Biochemist: The target is ribosome-binding factor A from Herpetosiphonaceae: MAKNKRVEQVAEEIKTILSNAIQFEIQDPRLGFVTLTSVNVSPDLYHANINVSVMGDDTARKDSLATLDRAKGFLRRELGQQMKLRAVPELHFHLDVTIDTRQYMDTLFNQVDEERRVNPPKLDDE

The starting design is an antibody Fv: VH: QVQLVQSGAEVKKPGASVKVSCKAFGYTFTDAYIHWVRQAPGQGLEWVGWINPYSGGTRYAQKFQGRVTMTRDTSISTAYMELSRLRSDDTAVYYCARSDFYGPPGLLDYWGQGTMVTVSS VL: DIQMTQSPSSVSASVGDRVTIACQASQSISKFLNWYQQRPGKAPQLLIYKASNLQSGVPSRFSGSGSGTDFTLTINSLQPEDFATYYCQQYYSDPLTFGGGTKLEIK

Backbone model:
Amino acid sequence: MAKNKRVEQVAEEIKTILSNAIQFEIQDPRLGFVTLTSVNVSPDLYHANINVSVMGDDTARKDSLATLDRAKGFLRRELGQQMKLRAVPELHFHLDVTIDTRQYMDTLFNQVDEERRVNPPKLDDE
Amino acid sequence: QVQLVQSGAEVKKPGASVKVSCKAFGYTFTDAYIHWVRQAPGQGLEWVGWINPYSGGTRYAQKFQGRVTMTRDTSISTAYMELSRLRSDDTAVYYCARSDFYGPPGLLDYWGQGTMVTVSS
Amino acid sequence: DIQMTQSPSSVSASVGDRVTIACQASQSISKFLNWYQQRPGKAPQLLIYKASNLQSGVPSRFSGSGSGTDFTLTINSLQPEDFATYYCQQYYSDPLTFGGGTKLEIK
Repeated sequence: MAKNKRVEQVAEEIKTILSNAIQFEIQDPRLGFVTLTSVNVSPDLYHANINVSVMGDDTARKDSLATLDRAKGFLRRELGQQMKLRAVPELHFHLDVTIDTRQYMDTLFNQVDEERRVNPPKLDDE
Repeated sequence: QVQLVQSGAEVKKPGASVKVSCKAFGYTFTDAYIHWVRQAPGQGLEWVGWINPYSGGTRYAQKFQGRVTMTRDTSISTAYMELSRLRSDDTAVYYCARSDFYGPPGLLDYWGQGTMVTVSS
Repeated sequence: DIQMTQSPSSVSASVGDRVTIACQASQSISKFLNWYQQRPGKAPQLLIYKASNLQSGVPSRFSGSGSGTDFTLTINSLQPEDFATYYCQQYYSDPLTFGGGTKLEIK
């Protein structure tokens, strides 16, 4: 029985692509500070389970998960543009409270070949 | 099908005000910015500002500070731009354009058809 | 504010030609540049975002390149519907600014 090395490679690519898109391409002010902690892809490649850590209280966590659900269409388009897949998997986000995400994000920043984040639109609701 | 539909052409005298509407279809109105961009006849494009329909927050180009007000009514998915103390050099087509919360900042992916505002004595 | 300079201001070309349009920013904007097409009497339409990514539904004869301050839009094998005005736009920082436009005319 062959190990599904392709499933593991797809999961790593998804994690990298989505981490970048969530950090730089989602402008929804309801999104908190989110880190992807793991990605598990089904053997048929139709489903991706994505564990996320969110800094802050329970409200920040709930708001961030809801925002990621609203962003699923955009995130799937990013995967389709950057990966050669027969079908882009459905995305399922789950809260993970067991990992310090600041250190992981610092590692991703050091690996991403982007100069600087664009200045976001200023939020005036105070 | 994302679509932005603007109000009709307006003719105004110098010193008056104009209010242009932009009604959004085919997406969640509060999940994207609405930008306003104008184009004088035979000229290029000039950014006026944006409104966040979720919060009501706005940002205006410095040139328009004090003369422009952007508002929205979320119950009818409509954004408004009001420009006061009109001058002849405000004669332009005024466009609204969408920048999705889920995509690059400042990317104007869908545009309204434009509203001609003519300021003449 | 970041000034965007387009060249040429106009170009005459024939169907089937290859046309290149340049856009220069007054400071580095990384890859945060869009290209728009505006047909006479119509609103602008997004062609290319983030310097080189084709918007959905845009024909593959359009391509964009560049980073930093210098950017180009290339149209391979010009078609009758491509005769329009083209604008670059930076989104590195507010205020958003556009190039002066390049009018592409039939020869």

How does it sit on the target?

Structural biologist: Every structure and outcome here is computed, with no binding measurements behind it. HC and LC mark the antibody's heavy and light chains, each numbered sequentially.

CDR-H3 lies along a target loop. HC F101 and HC G103 form backbone hydrogen bonds with target Q27 and E25, respectively, while HC Y102 reaches a helix at target R70, A71 and F74. HC Y54 rests against target P29 and R30. Salt bridges join HC D31 to target R30 and LC K50 to target E25.

Biochemist: What does the replacement HC G103Y do?

Structural biologist: It is predicted to impair binding. The glycine backbone hydrogen-bonds to target E25 and Q27, whereas the mutant cannot be placed reliably. That close approach may leave little room for a side chain.

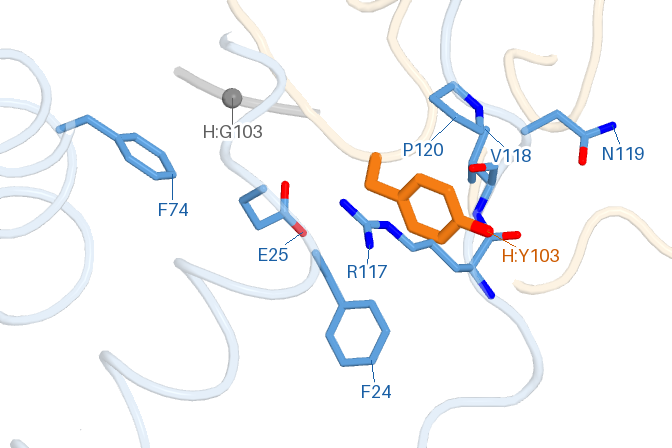
HC G103Y overlaid on the earlier pose near target F24, E25 and F74, with the old residue gray, the new one orange and target residues blue. Dashes in these pictures mark polar contacts in a single prediction; the text counts only contacts that most of the models share.

Biochemist: And HC Y33N, HC G103L and LC S30F together?

Structural biologist: That mutant underperforms in silico. HC Y33 originally touches target P121, and LC S30 touches target E115. With these and the glycine replaced, no dependable pose emerges, and the individual effects cannot be separated.

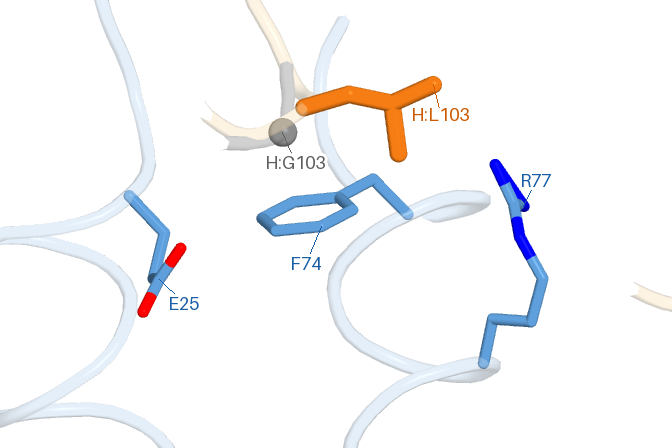
HC G103L with target E25, F74 and R77.

Biochemist: What about HC W50E, HC R59E and HC S99A?

Structural biologist: They come out behind in the prediction, so the start remains the working design. In CDR-H2, HC W50 lies against target P121 and K122, and HC R59 grazes that lysine. HC S99, in CDR-H3, brushes target Q27. Glutamates might seem good partners for a lysine, but the mutant's placement is uncertain.

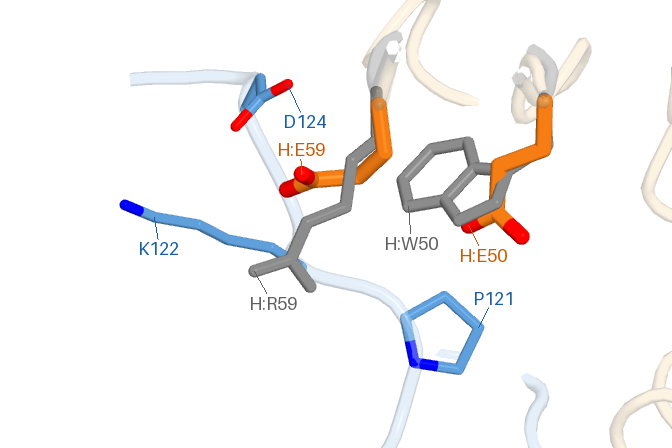
HC W50E and HC R59E overlaid on the earlier pose near target P121, K122 and D124.

Biochemist: How does HC S55N fare?

Structural biologist: It is predicted to improve binding and becomes the working design. Neither serine nor asparagine holds a steady target contact at this CDR-H2 position. The pose shifts, taking HC Y33 and HC W50 off target P121, but the contacts do not explain the gain.

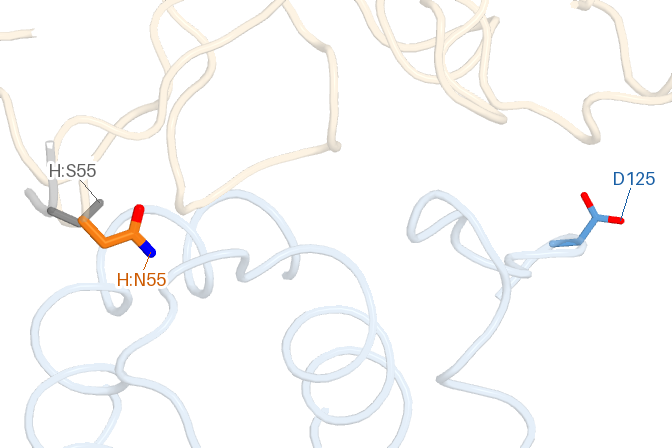
HC S55N with target D125.

Biochemist: What happens with LC D94M?

Structural biologist: This mutant is expected to be a weaker binder. The CDR-L3 aspartate skims target V118, while methionine finds no lasting partner. As the pose moves, HC Y33 gains a hydrogen bond to the backbone of target Q27, but the backbones of HC D100 and HC G103 lose theirs to that residue. The cost may therefore be indirect.

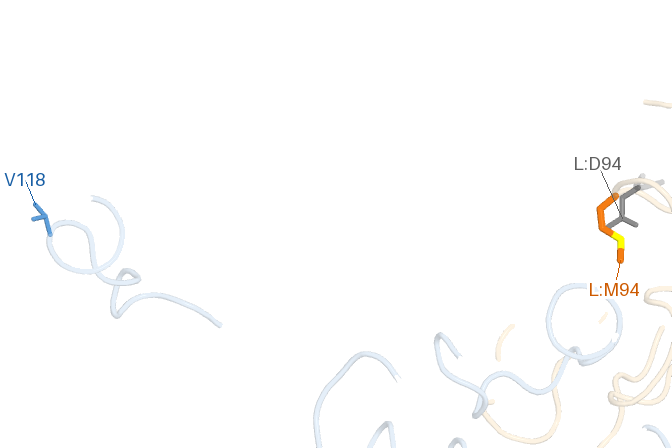
LC D94M with target V118.

Biochemist: And LC S30G, in CDR-L1?

Structural biologist: Predicted binding is about unchanged, and the working design keeps serine. In the current pose it only brushes target D124, and glycine makes no regular contact, so there seems little to lose.

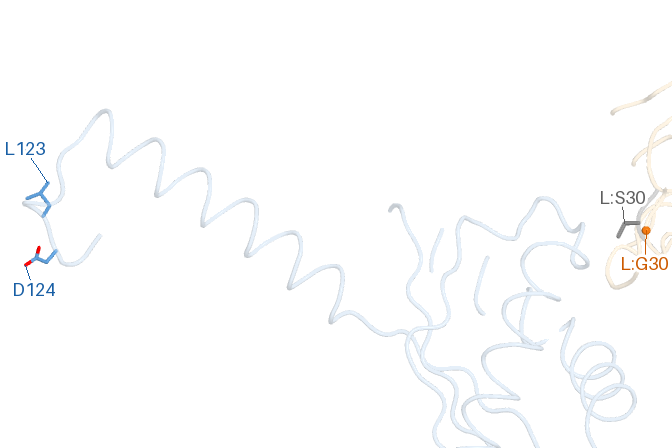
LC S30G with target L123 and D124.

Biochemist: What of HC P53G, HC Y102I and LC Y92Q?

Structural biologist: That mutant comes out far ahead in the prediction, and all three replacements enter the working design. Isoleucine at HC 102 keeps the tyrosine's packing against target R70, A71 and F74. It gives up packing with target I26 and D28, along with hydrogen bonds to target D28 and R70. The pose shifts, and the backbones of HC D100 and HC G103 release target Q27.

A compact hydrophobic side chain may suit this helical surface. Still, although HC 53 in CDR-H2 and LC 92 in CDR-L3 have no steady target contact before or after, they could alter loop shape, so no single replacement gets the credit.

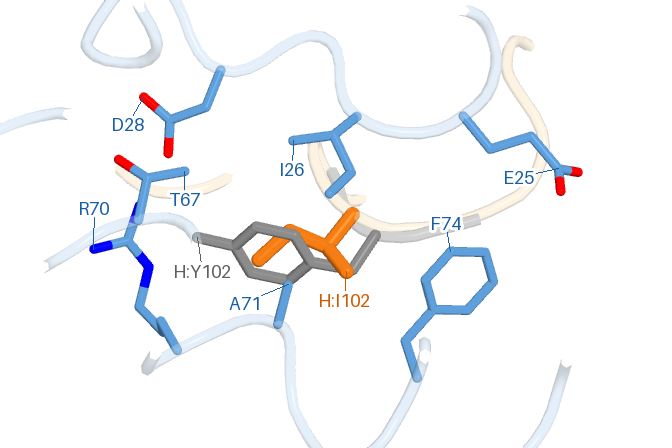
HC Y102I with target I26, D28, R70, A71 and F74.

Biochemist: How about HC T30V, HC Y54M and HC P105G?

Structural biologist: Together they are predicted to destabilize the complex greatly. In the working design, HC T30 in CDR-H1 makes a backbone hydrogen bond to target R30, HC Y54 covers target P29 and R30, and HC P105 meets target Q27. The mutant has no trustworthy pose. Losing the aromatic ring and loosening CDR-H3 could both contribute.

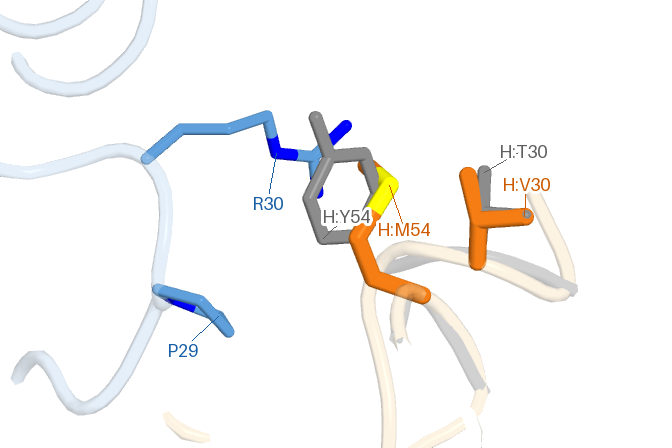
HC Y54M and HC T30V overlaid on the earlier pose near target P29 and R30.

Biochemist: And HC Y54G alone?

Structural biologist: It is expected to be a much weaker binder. Glycine loses the ring's contacts with target P29 and R30, and the HC T30 hydrogen bond goes too. Target Q27 trades packing with HC F101 for contacts with HC Y33, HC S99 and HC D100, while HC D31 no longer sits near the like-charged target D28. Apparently none of this makes up for the tyrosine.

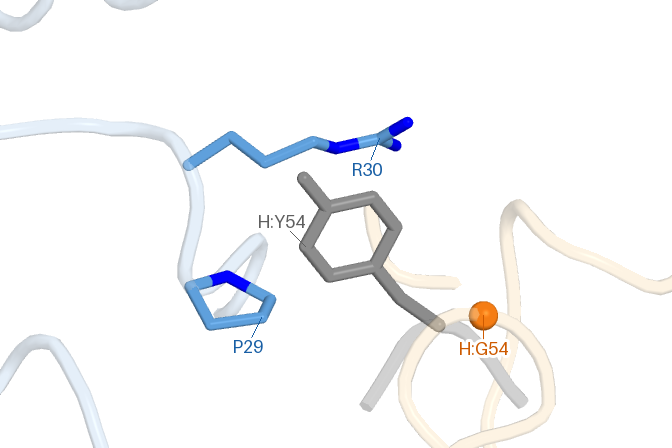
HC Y54G with target P29 and R30.

Biochemist: What does HC I102S do?

Structural biologist: It underperforms by a wide margin in silico. Isoleucine spans target R70, A71 and F74, but serine reaches only the alanine. Although HC P104 picks up target F74, a small polar residue probably covers too little of this patch.

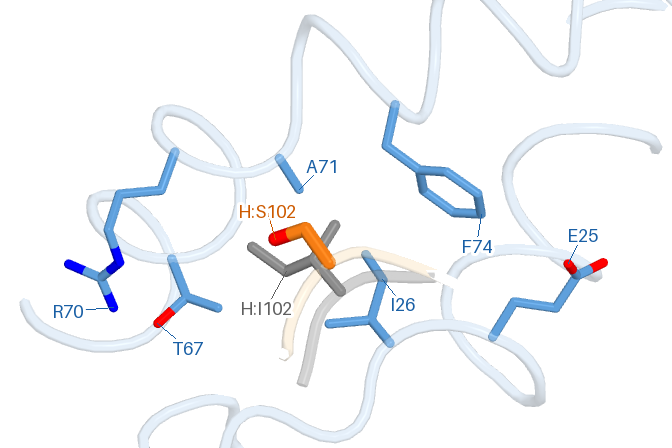
HC I102S with target R70, A71 and F74.

Biochemist: And next door, HC F101K?

Structural biologist: That is predicted to impair binding severely. Lysine retains the backbone hydrogen bond with target Q27 and still lies against target D28 and P29, but loses the phenylalanine's packing with target Q27. The pose shifts, and HC T30 lets go of target R30. A flat ring likely fits this loop better than a flexible, charged chain.

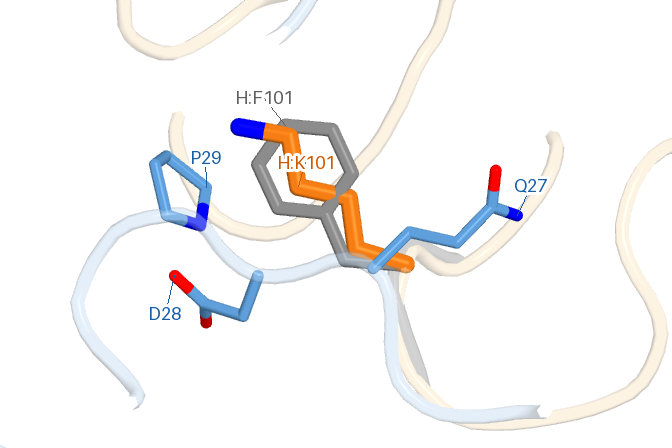
HC F101K near target Q27, D28 and P29, with the old binder overlaid on the new pose.

Biochemist: How does HC G103K compare?

Structural biologist: It comes out far behind in the prediction. Glycine pairs its backbone with that of target E25, while the lysine mutant has no well-defined placement. Even a charge complementary to that glutamate does not help, which suggests a need for glycine's small size or backbone freedom.

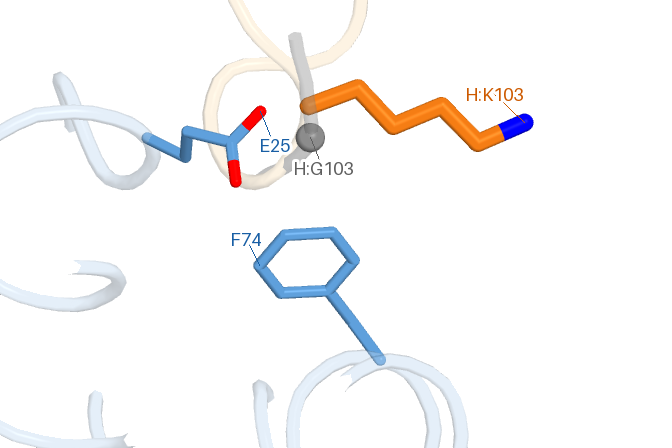
HC G103K overlaid on the earlier pose near target E25 and F74.

Biochemist: What about HC F101I?

Structural biologist: A much weaker binder is expected. Phenylalanine lies across target Q27, D28 and P29, but with isoleucine the pose is too uncertain to read. Hydrophobicity alone seems insufficient here, and the ring's shape probably matters.

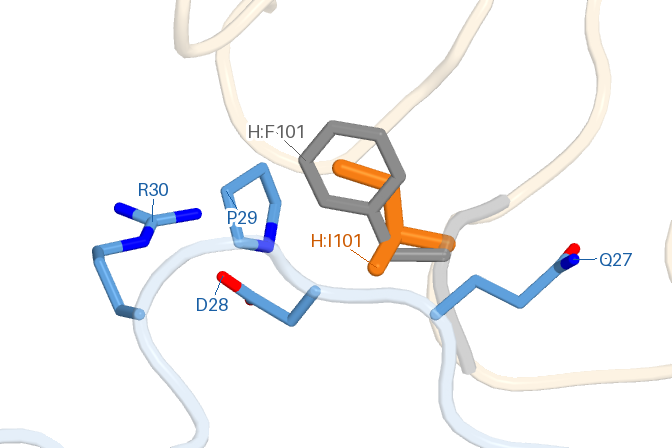
HC F101I overlaid on the earlier pose near target Q27, D28, P29 and R30.

Biochemist: And HC Y54Q with HC I102M and LC K50H?

Structural biologist: The combination is predicted to destabilize the complex sharply. It changes the residues facing the target's loop and helix, and removes the CDR-L2 lysine that now forms salt bridges with target E25 and E78. Histidine, being mostly neutral, would plausibly serve those acids poorly, but no reliable pose results and the cause cannot be isolated.

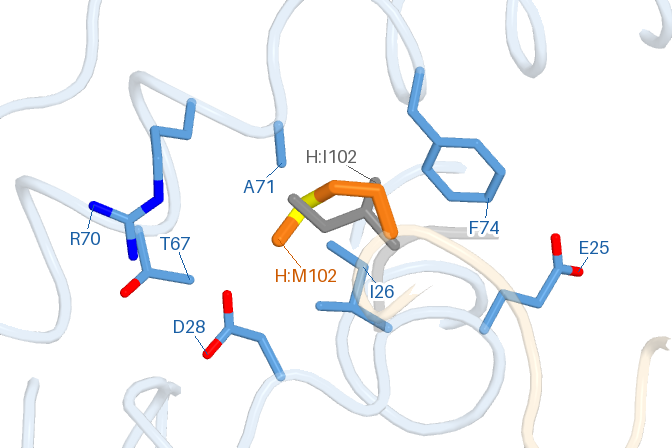
HC I102M with target R70, A71 and F74.

Biochemist: What comes of HC Y54V, HC F101M and HC G103W?

Structural biologist: This mutant heavily underperforms in silico. Both rings that meet target P29 are gone, a bulky residue replaces the glycine beside target E25, and the binding geometry is unresolved. That agrees with the single replacements at these positions, without showing which matters most.

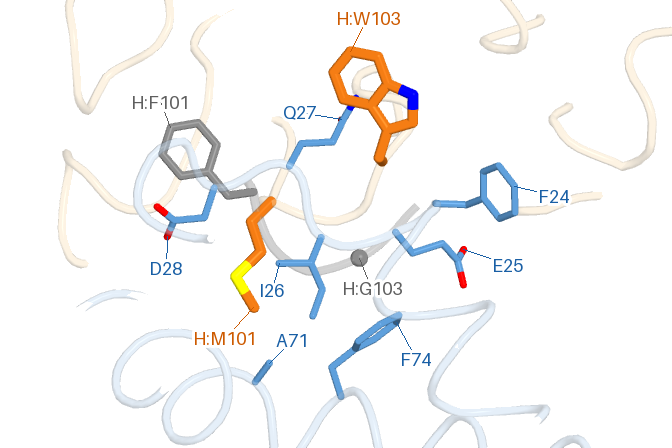
HC G103W and HC F101M overlaid on the earlier pose near target E25, Q27, D28 and F74.

Biochemist: How does LC Y91T fare?

Structural biologist: It outperforms the working design in silico and is kept. Neither tyrosine nor threonine steadily touches the target from this CDR-L3 position, so the contacts offer no explanation.

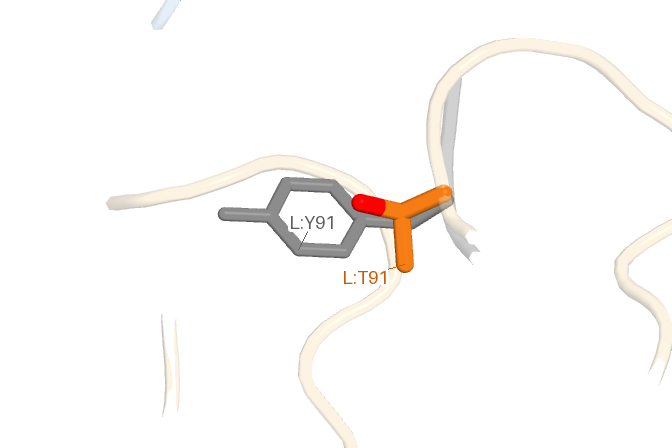
LC Y91T, with the old binder overlaid on the new pose and no target residue close enough to draw.

Biochemist: Which design ranks highest overall?

Structural biologist: The one carrying HC P53G, HC S55N, HC Y102I, LC Y91T and LC Y92Q. It has a confidently modelled interface and is expected to be a far stronger binder than the start. Its sequence is: VH: QVQLVQSGAEVKKPGASVKVSCKAFGYTFTDAYIHWVRQAPGQGLEWVGWINGYNGGTRYAQKFQGRVTMTRDTSISTAYMELSRLRSDDTAVYYCARSDFIGPPGLLDYWGQGTMVTVSS VL: DIQMTQSPSSVSASVGDRVTIACQASQSISKFLNWYQQRPGKAPQLLIYKASNLQSGVPSRFSGSGSGTDFTLTINSLQPEDFATYYCQQTQSDPLTFGGGTKLEIK

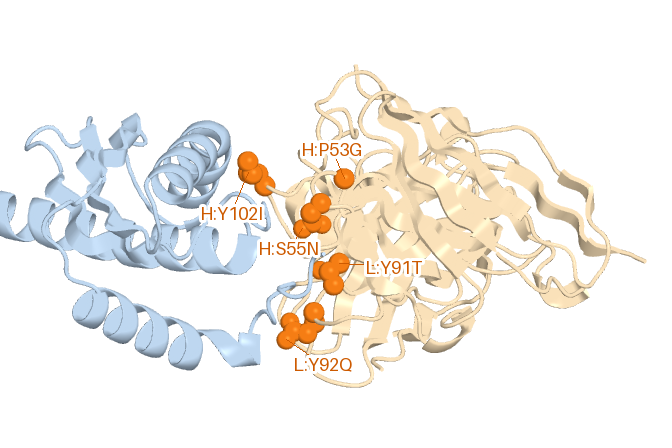
The whole final complex, with the target pale blue, the binder pale orange and side chains that differ from the start as orange spheres.

Biochemist: So what does this target want from a binder?

Structural biologist: The predictions favor a close fit along target E25 to R30 and the neighboring helix. That means aromatic rings at HC 54 and HC 101 around target P29, a hydrophobic residue such as isoleucine at HC 102 against target R70, A71 and F74, and glycine at HC 103 for backbone pairing with target E25. LC K50 supplies a positive charge for target E25 and E78, though no mutant isolates its contribution.

Away from direct contact, the predictions also favor asparagine at HC 55 and threonine at LC 91, for unclear reasons. They argue against removing either ring, putting a small polar residue at HC 102, or adding bulk at HC 103.